Engineer: The target is an acyl carrier protein from Actinomycetes: MSTIRELQEHITETYLPDVDPSELDRELDLLDSGVVDSLGVLRLIAWIDKRYGLALGNADVTLDDFRTISAISDLIDRERRPVARPM

The starting nanobody, numbered sequentially along its chain, is: QVQLVESGGGSVQAGGSLRLSCAASGNGVRVIIAGWFRQAPGKEREGVAALDADKGSTYYADSVKGRFTVSLDNAKNTVYLQMNSLKPEDTALYYCAAILLVPRVDTGSPHTRVYWGQGTQVTVSA

Analyst: All structures and binding changes here come from a computational model assessing predicted interfaces, not from measurements.

Engineer: In the binder's CDR3, Ile99 packs against target Ile45, and Thr112 hydrogen-bonds to the backbone of target Val61. How does binding shift, if at all, with Ile99→Trp and Thr112→Leu?

Analyst: Predicted binding shifts sharply downward, and no reliable bound arrangement emerges. Tryptophan may be too bulky, and leucine lacks threonine's hydroxyl, but either change could be responsible. The starting design remains the parent.

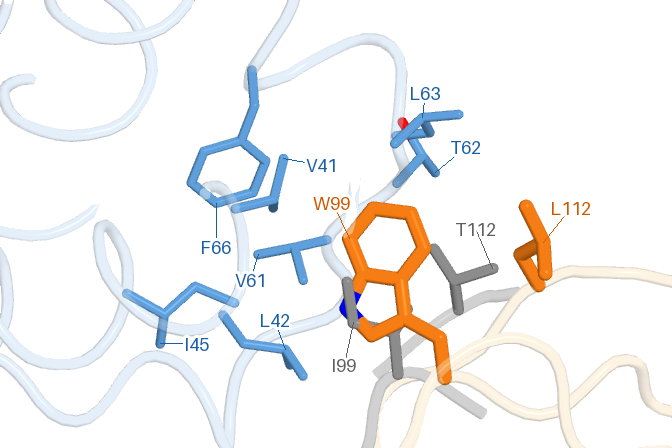
Ile99→Trp and Thr112→Leu near target Ile45, Val61 and Leu63, with old side chains gray, new ones orange and target residues blue. These views use one predicted model apiece and draw its polar contacts as dashes; some don't hold up in repeat predictions, and the text doesn't count them.

Engineer: Also in CDR3, Arg113 forms a salt bridge with target Asp60, and Val114 rests on target Ile45. After Arg113→Lys and Val114→Thr, how well does the nanobody bind?

Analyst: Less well than the parent, by prediction. Lys113 loses the salt bridge and only grazes target Ala59 and Val61, while Thr114 still meets Ile45. Losing a polar contact without replacing it may be costly, as may putting a hydroxyl against a hydrophobic residue.

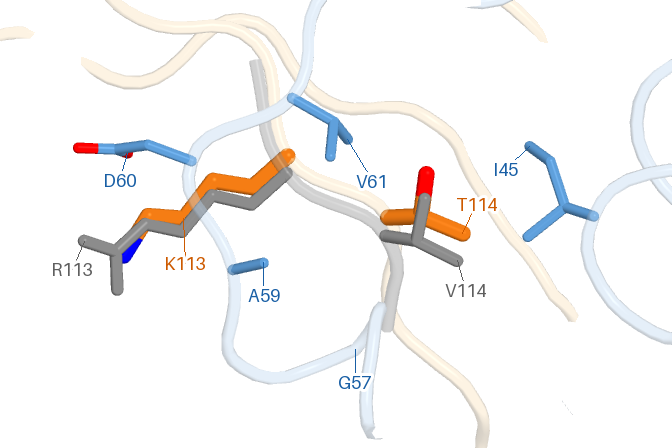
Arg113→Lys and Val114→Thr, with target Ile45, Ala59, Asp60 and Val61.

Engineer: Tyr59 in CDR2 lies against target Asp37 and Ser38. Is Tyr59→Gln likely to hurt the interaction?

Analyst: No, it is predicted to help. Gln59 keeps the Asp37 contact, reaches target Leu39 and hydrogen-bonds to Ser38, while binder Phe37 picks up target Ala46. A slim, flexible amide probably suits this polar start of a target helix better than a ring does. This variant becomes the parent.

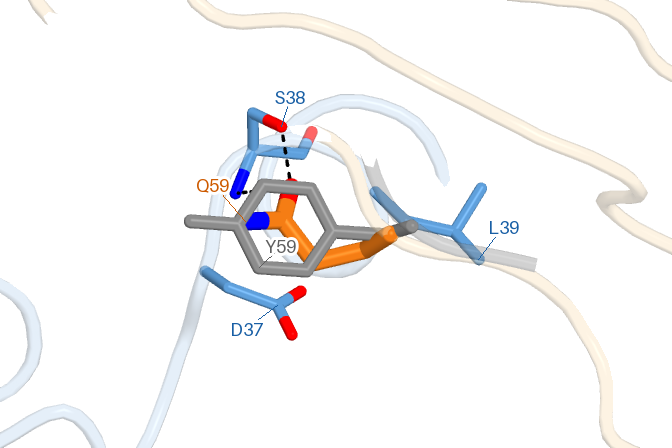
Tyr59→Gln beside target Asp37, Ser38 and Leu39.

Engineer: Ala50 in CDR2 sits against target Ser38 and Leu39, and binder Val114 against target Ile45. Rate Ala50→His with Val114→Ile.

Analyst: Very harmful in the prediction, which cannot place the binder with confidence. Both changes enlarge residues that already touch the target, so crowding is plausible, particularly where a ring replaces alanine's methyl group. Neither is kept.

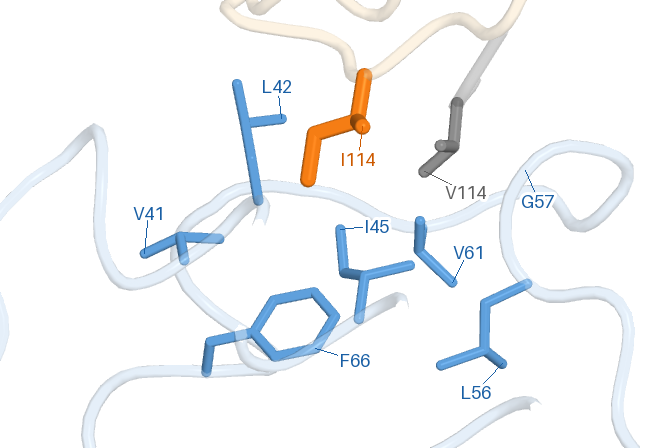
Val114→Ile, with target Ile45, Leu56 and Val61.

Engineer: Binder Ile99 contacts target Ile45, and Arg104 in CDR3 has no lasting contact. Arg113 pairs with target Asp60 and hydrogen-bonds to the backbone of Asn58. Which way does binding move with Ile99→Leu, Arg104→Asp and Arg113→Ser?

Analyst: Upward, the model says. Leu99 packs against target Leu63, Ser113 hydrogen-bonds to the backbone of target Ala59, and Asp104 still makes no steady contact. Binder Gln59 gains a bond to the target's Leu39 backbone. The salt bridge goes, as do binder His111's bond to Asp60 and Phe37's contact with Ala46. Close backbone bonding may compensate, though no single change can take the credit. All three carry forward.

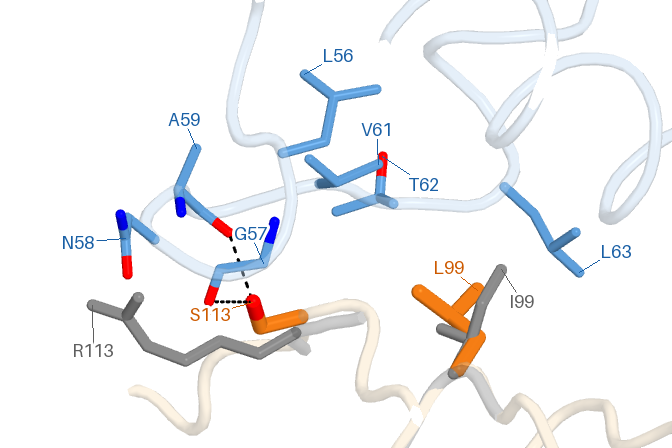
Arg113→Ser and Ile99→Leu, with target Asn58, Ala59, Val61 and Leu63.

Engineer: Binder His111 now only brushes target Asp60, while Thr112 bonds to the target's Val61 backbone. How does binding fare after His111→Arg and Thr112→Ser?

Analyst: It is predicted to be better than before. Arg111 lies against Asp60, and Ser112 preserves both hydrogen bonds to Val61, including the one between backbones. A positive charge may suit the acidic neighbor, although no salt bridge appears, and serine keeps the hydroxyl with less bulk. This is the new parent.

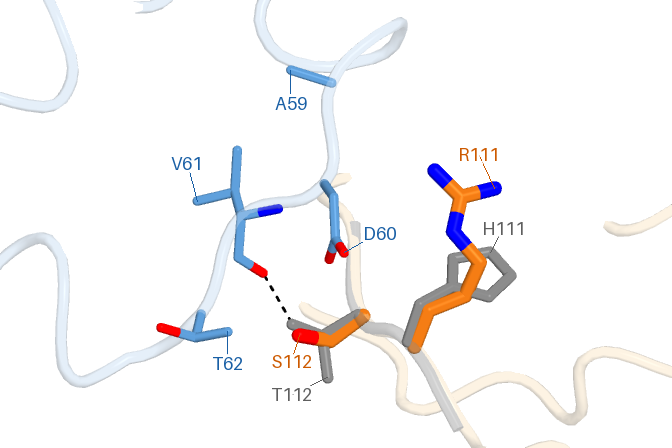
Thr112→Ser and His111→Arg beside target Asp60 and Val61.

Engineer: Binder Leu99 touches target Val61 and Leu63, Arg111 touches Asp60, and Ser113 bonds to the backbones of Gly57 and Ala59. Would Leu99→Lys, Arg111→Asn and Ser113→Asp weaken the interaction?

Analyst: Yes, severely in the model, which finds no dependable complex. Lysine would bring charge into a hydrophobic patch, and aspartate would face backbone carbonyls near the target's acidic Asp60. Either could explain it, and asparagine also removes a positive charge. The parent stays.

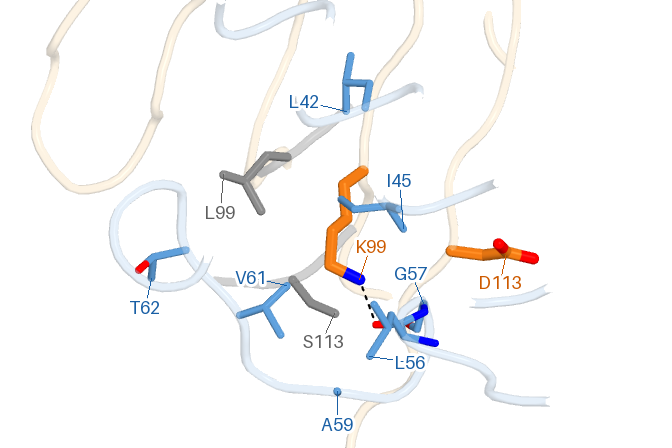
Leu99→Lys and Ser113→Asp, with target Ile45, Gly57, Ala59 and Val61.

Engineer: Asp52 in CDR2 makes only glancing contact with target Ser38. How would you rate Asp52→Asn?

Analyst: Neutral, going by the prediction. Asn52 is just as marginal, so its lost charge probably matters little. Binder Gly47's backbone bond to target Arg43 disappears without evident cost. The change is not adopted.

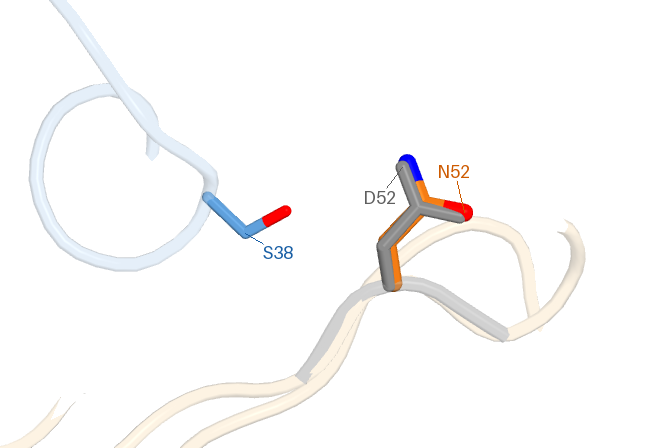
Asp52→Asn near target Ser38.

Engineer: Lys55, also in CDR2, has no consistent target contact. Does binding shift if Lys55→Glu accompanies Asp52→Asn?

Analyst: Predicted binding doesn't shift appreciably. Glu55 stays clear of the target and Asn52 still skims target Ser38, so the pair seems peripheral. The parent is unchanged.

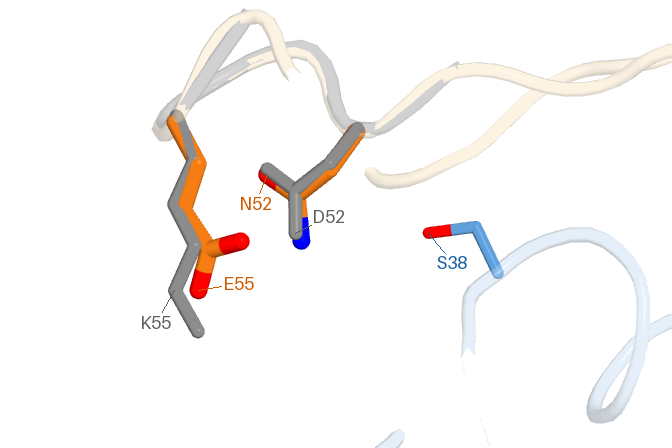
Asp52→Asn and Lys55→Glu, with target Ser38.

Engineer: Val105 in CDR3 also lacks a steady contact. How well does a variant with Asp52→Asn, Lys55→Glu and Val105→Ile bind?

Analyst: About as well as the parent, computationally. Ile105 finds no partner either, so its extra carbon presumably has nothing to bury against. None of these is retained.

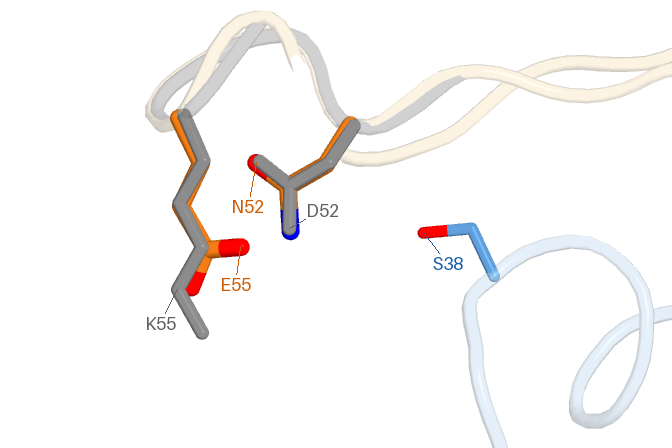
Asp52→Asn and Lys55→Glu, shown near target Ser38.

Engineer: Ala97, at the base of CDR3, scarcely reaches target Leu42. Is Ala97→Trp likely to hurt?

Analyst: Yes, the predicted loss is large. Trp97 does pack against target Leu42 and Ile45, and some other contacts form, but binder Ile33 loses target Ser38, while binder Phe37 and Gly47 both lose target Arg43. The large ring probably displaces the helix from its seat, so added contact need not mean better fit.

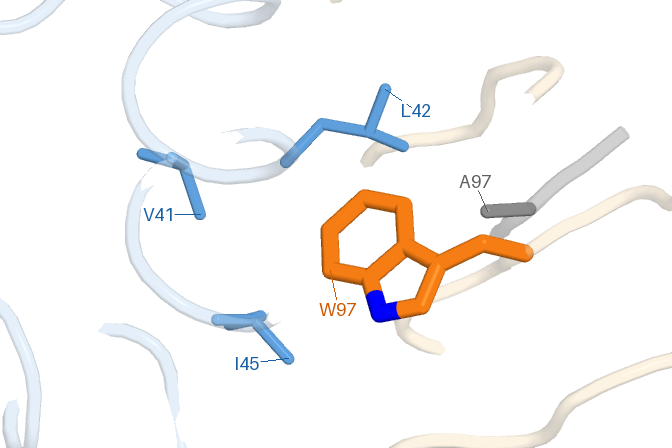
Ala97→Trp, with target Val41, Leu42 and Ile45.

Engineer: Binder Gln59 contacts target Asp37 and bonds to the backbones of Ser38 and Leu39. Binder Ser113 bonds to those of target Gly57 and Ala59. Rate Gln59→Arg with Ser113→Val.

Analyst: Strongly harmful, according to the model. Arg59 gains a salt bridge with Asp37 but gives up the backbone bonds. Val113, lacking a hydroxyl, merely rests on target Asn58. Binder Ser112 also loses a bond to target Val61, though Val114 gains one to Asn58. The lost bonds apparently outweigh the gains, and the parent stands.

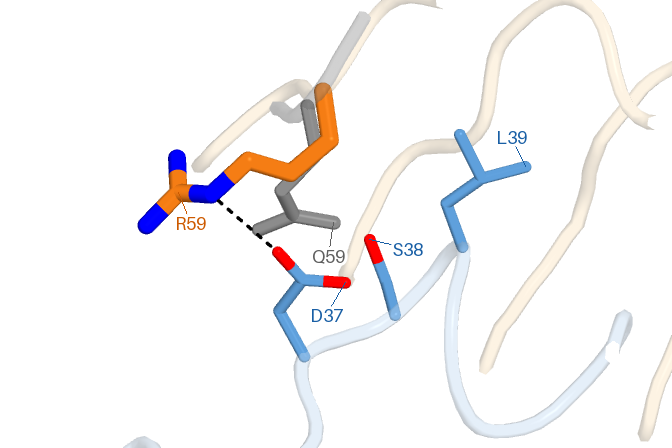
Gln59→Arg beside target Asp37, Ser38 and Leu39.

Engineer: Leu51 in CDR2 grazes target Ser38, binder Ala97 grazes target Leu42, and binder Ser112 bonds to target Val61. What shift comes with Leu51→Ile, Ala97→Thr and Ser112→Glu?

Analyst: Essentially none is predicted. Ile51 remains marginal, and Thr97 packs against Leu42. Glu112 keeps the backbone pairing with Val61, touches target Thr62 and bonds to the Leu63 backbone, while binder Ser113 loses target Gly57. Gains and losses may cancel, and the parent is kept.

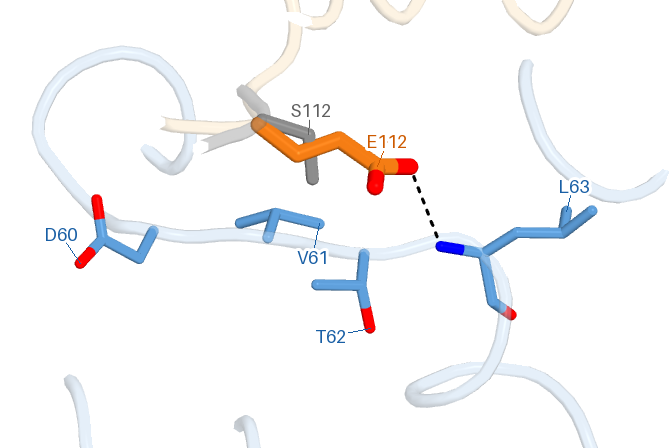
Ser112→Glu, with target Val61, Thr62 and Leu63.

Engineer: Binder Lys55 has no stable hold on the target. How is binding after Lys55→Glu alone?

Analyst: Weaker than the parent's, in the prediction. Glu55 makes no steady contact either, while binder Val114 trades target Leu56 for Val61. These contacts don't really explain the drop, especially since variants that also carried Asp52→Asn were neutral. Lysine stays.

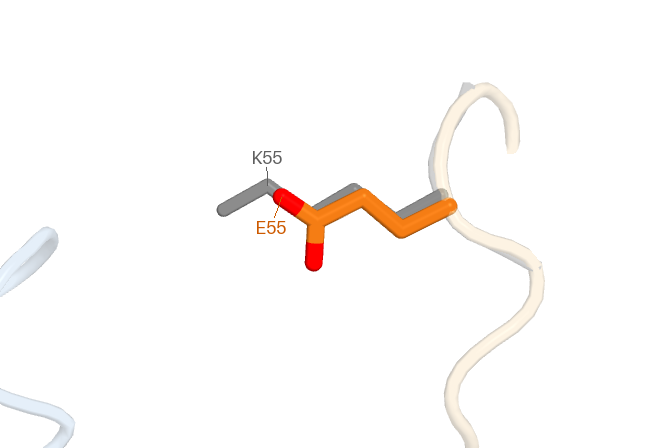
Lys55→Glu, with no target residue close enough to be drawn.

Engineer: Ile33 in CDR1 nestles among target Ser38, Val41, Leu42 and Leu63. Would Ile33→Trp damage the interaction?

Analyst: Yes, predicted binding falls steeply, with no trustworthy placement of the binder. Isoleucine seems to fill this mostly hydrophobic site already, leaving little room for a rigid double ring. It is retained.

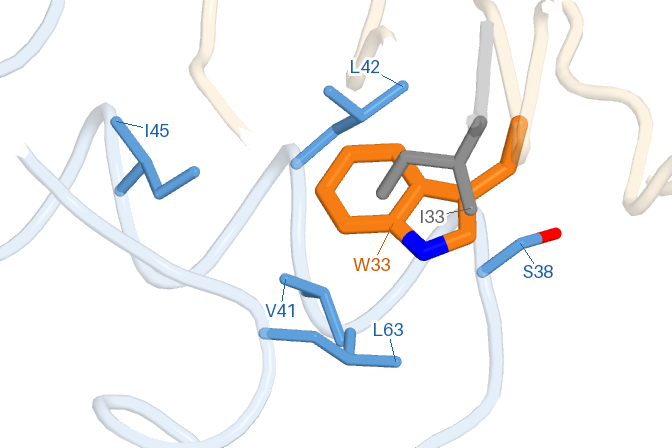
Ile33→Trp among target Ser38, Val41, Leu42 and Leu63.

Engineer: Ala34 in CDR1 just reaches target Leu42, and binder Ser112 makes its hydrogen bonds to target Val61. What is your rating of Ala34→Gln with Ser112→Tyr?

Analyst: Very harmful, as modelled. Gln34 remains marginal, while Tyr112 touches Val61 but loses the hydrogen bonds. Binder Leu99 also loses target Leu63, and contacts with target Leu39 and Arg43 rearrange or weaken. The ring may pry the backbones apart, though glutamine could also disturb the binder's own packing. Neither carries forward.

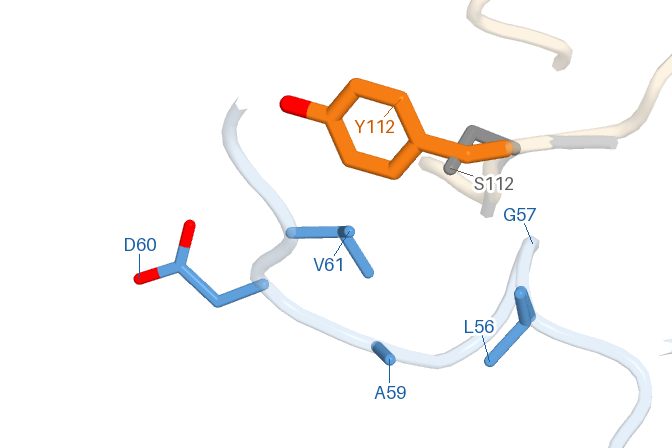
Ser112→Tyr near target Ala59, Asp60 and Val61, with the old binder laid onto the new pose.

Engineer: Binder Leu51 skims target Ser38, Leu99 contacts target Val61 and Leu63, and Val114 contacts target Ile45 and Leu56. Where does binding go with Leu51→Ile, Leu99→Val and Val114→Arg?

Analyst: Downward, the model indicates. Ile51 remains peripheral, and the shorter Val99 keeps only Leu63. Arg114 touches Ile45 and bonds to the backbones of target Leu56, Ala59 and Val61, while binder Ser112 switches from Val61 to Leu63. CDR3 appears to slip along the target, and this altered pairing or the thinner packing may be the cost. The parent holds.

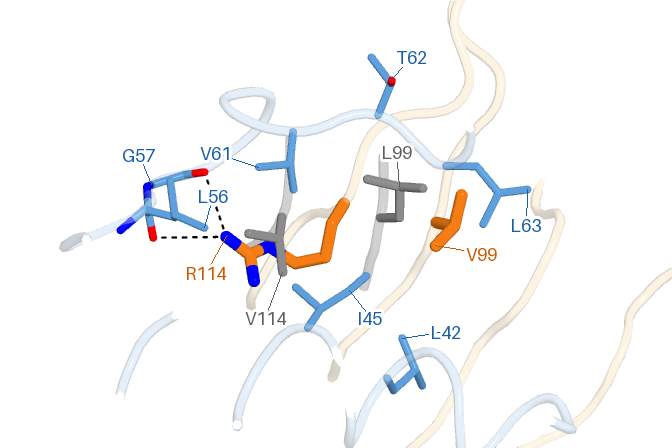
Val114→Arg and Leu99→Val, with target Ile45, Leu56, Val61 and Leu63.

Engineer: Val29 in CDR1 and Pro103 in CDR3 have no steady contacts, and binder Asp52 brushes target Ser38. How well does it bind after Val29→Ile, Asp52→Asn and Pro103→Arg?

Analyst: About as well as before, by prediction. None of the new residues engages the target appreciably, which probably explains it. Binder Ser113 gains a bond to target Leu56, and Gln59 loses its packing against target Leu39. The parent is not replaced.

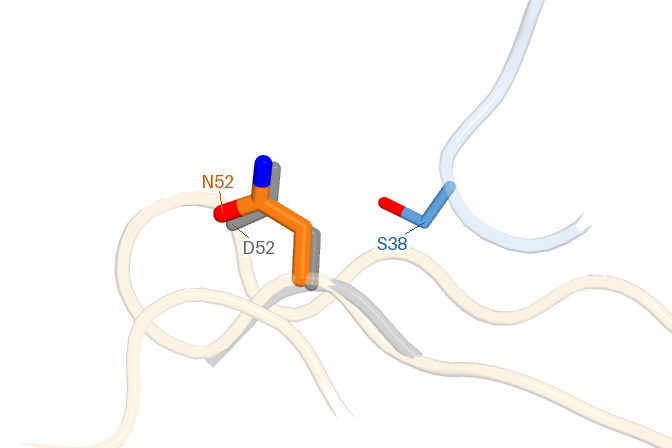
Asp52→Asn, with target Ser38.

Engineer: Which design comes out best?

Analyst: The one carrying Tyr59→Gln, Ile99→Leu, Arg104→Asp, His111→Arg, Thr112→Ser and Arg113→Ser. It has a confidently modelled interface and far better predicted binding than the start.

Its sequence is: QVQLVESGGGSVQAGGSLRLSCAASGNGVRVIIAGWFRQAPGKEREGVAALDADKGSTQYADSVKGRFTVSLDNAKNTVYLQMNSLKPEDTALYYCAALLLVPDVDTGSPRSSVYWGQGTQVTVSA

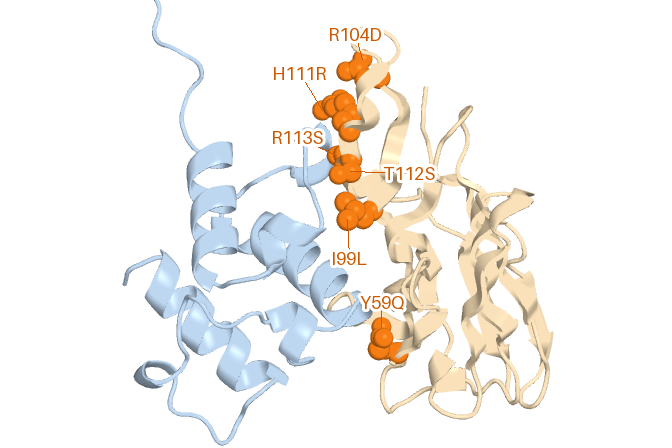
The whole final complex, with the target pale blue, the binder pale orange and side chains that differ from the start as orange spheres.

Engineer: So what does this target want from a binder?

Analyst: The predictions favor close-fitting aliphatic residues against its hydrophobic surface: binder Ile33 on target Val41, Leu42 and Leu63, Leu99 on Val61 and Leu63, and Val114 on Ile45 and Leu56. The binder's framework supports these, with Phe37 on target Leu42 and Arg43, Trp116 on Ala46, and Glu44 pairing with Lys50.

They also favor hydrogen bonds to exposed target backbone. Glutamine at binder position 59 serves target Ser38 and Leu39, while serines at 112 and 113 serve Val61, Gly57 and Ala59, alongside binder Arg111 resting on target Asp60. Position 112 seems to tolerate other polar residues provided the backbone pairing survives.

They disfavor tryptophan at binder positions 33 and 97. Less certainly, since those changes came in groups, they disfavor rings at 50, 99 and 112, charge at 99, polar residues at 114, and trading backbone bonds for a salt bridge. Changes away from the interface mostly offer little.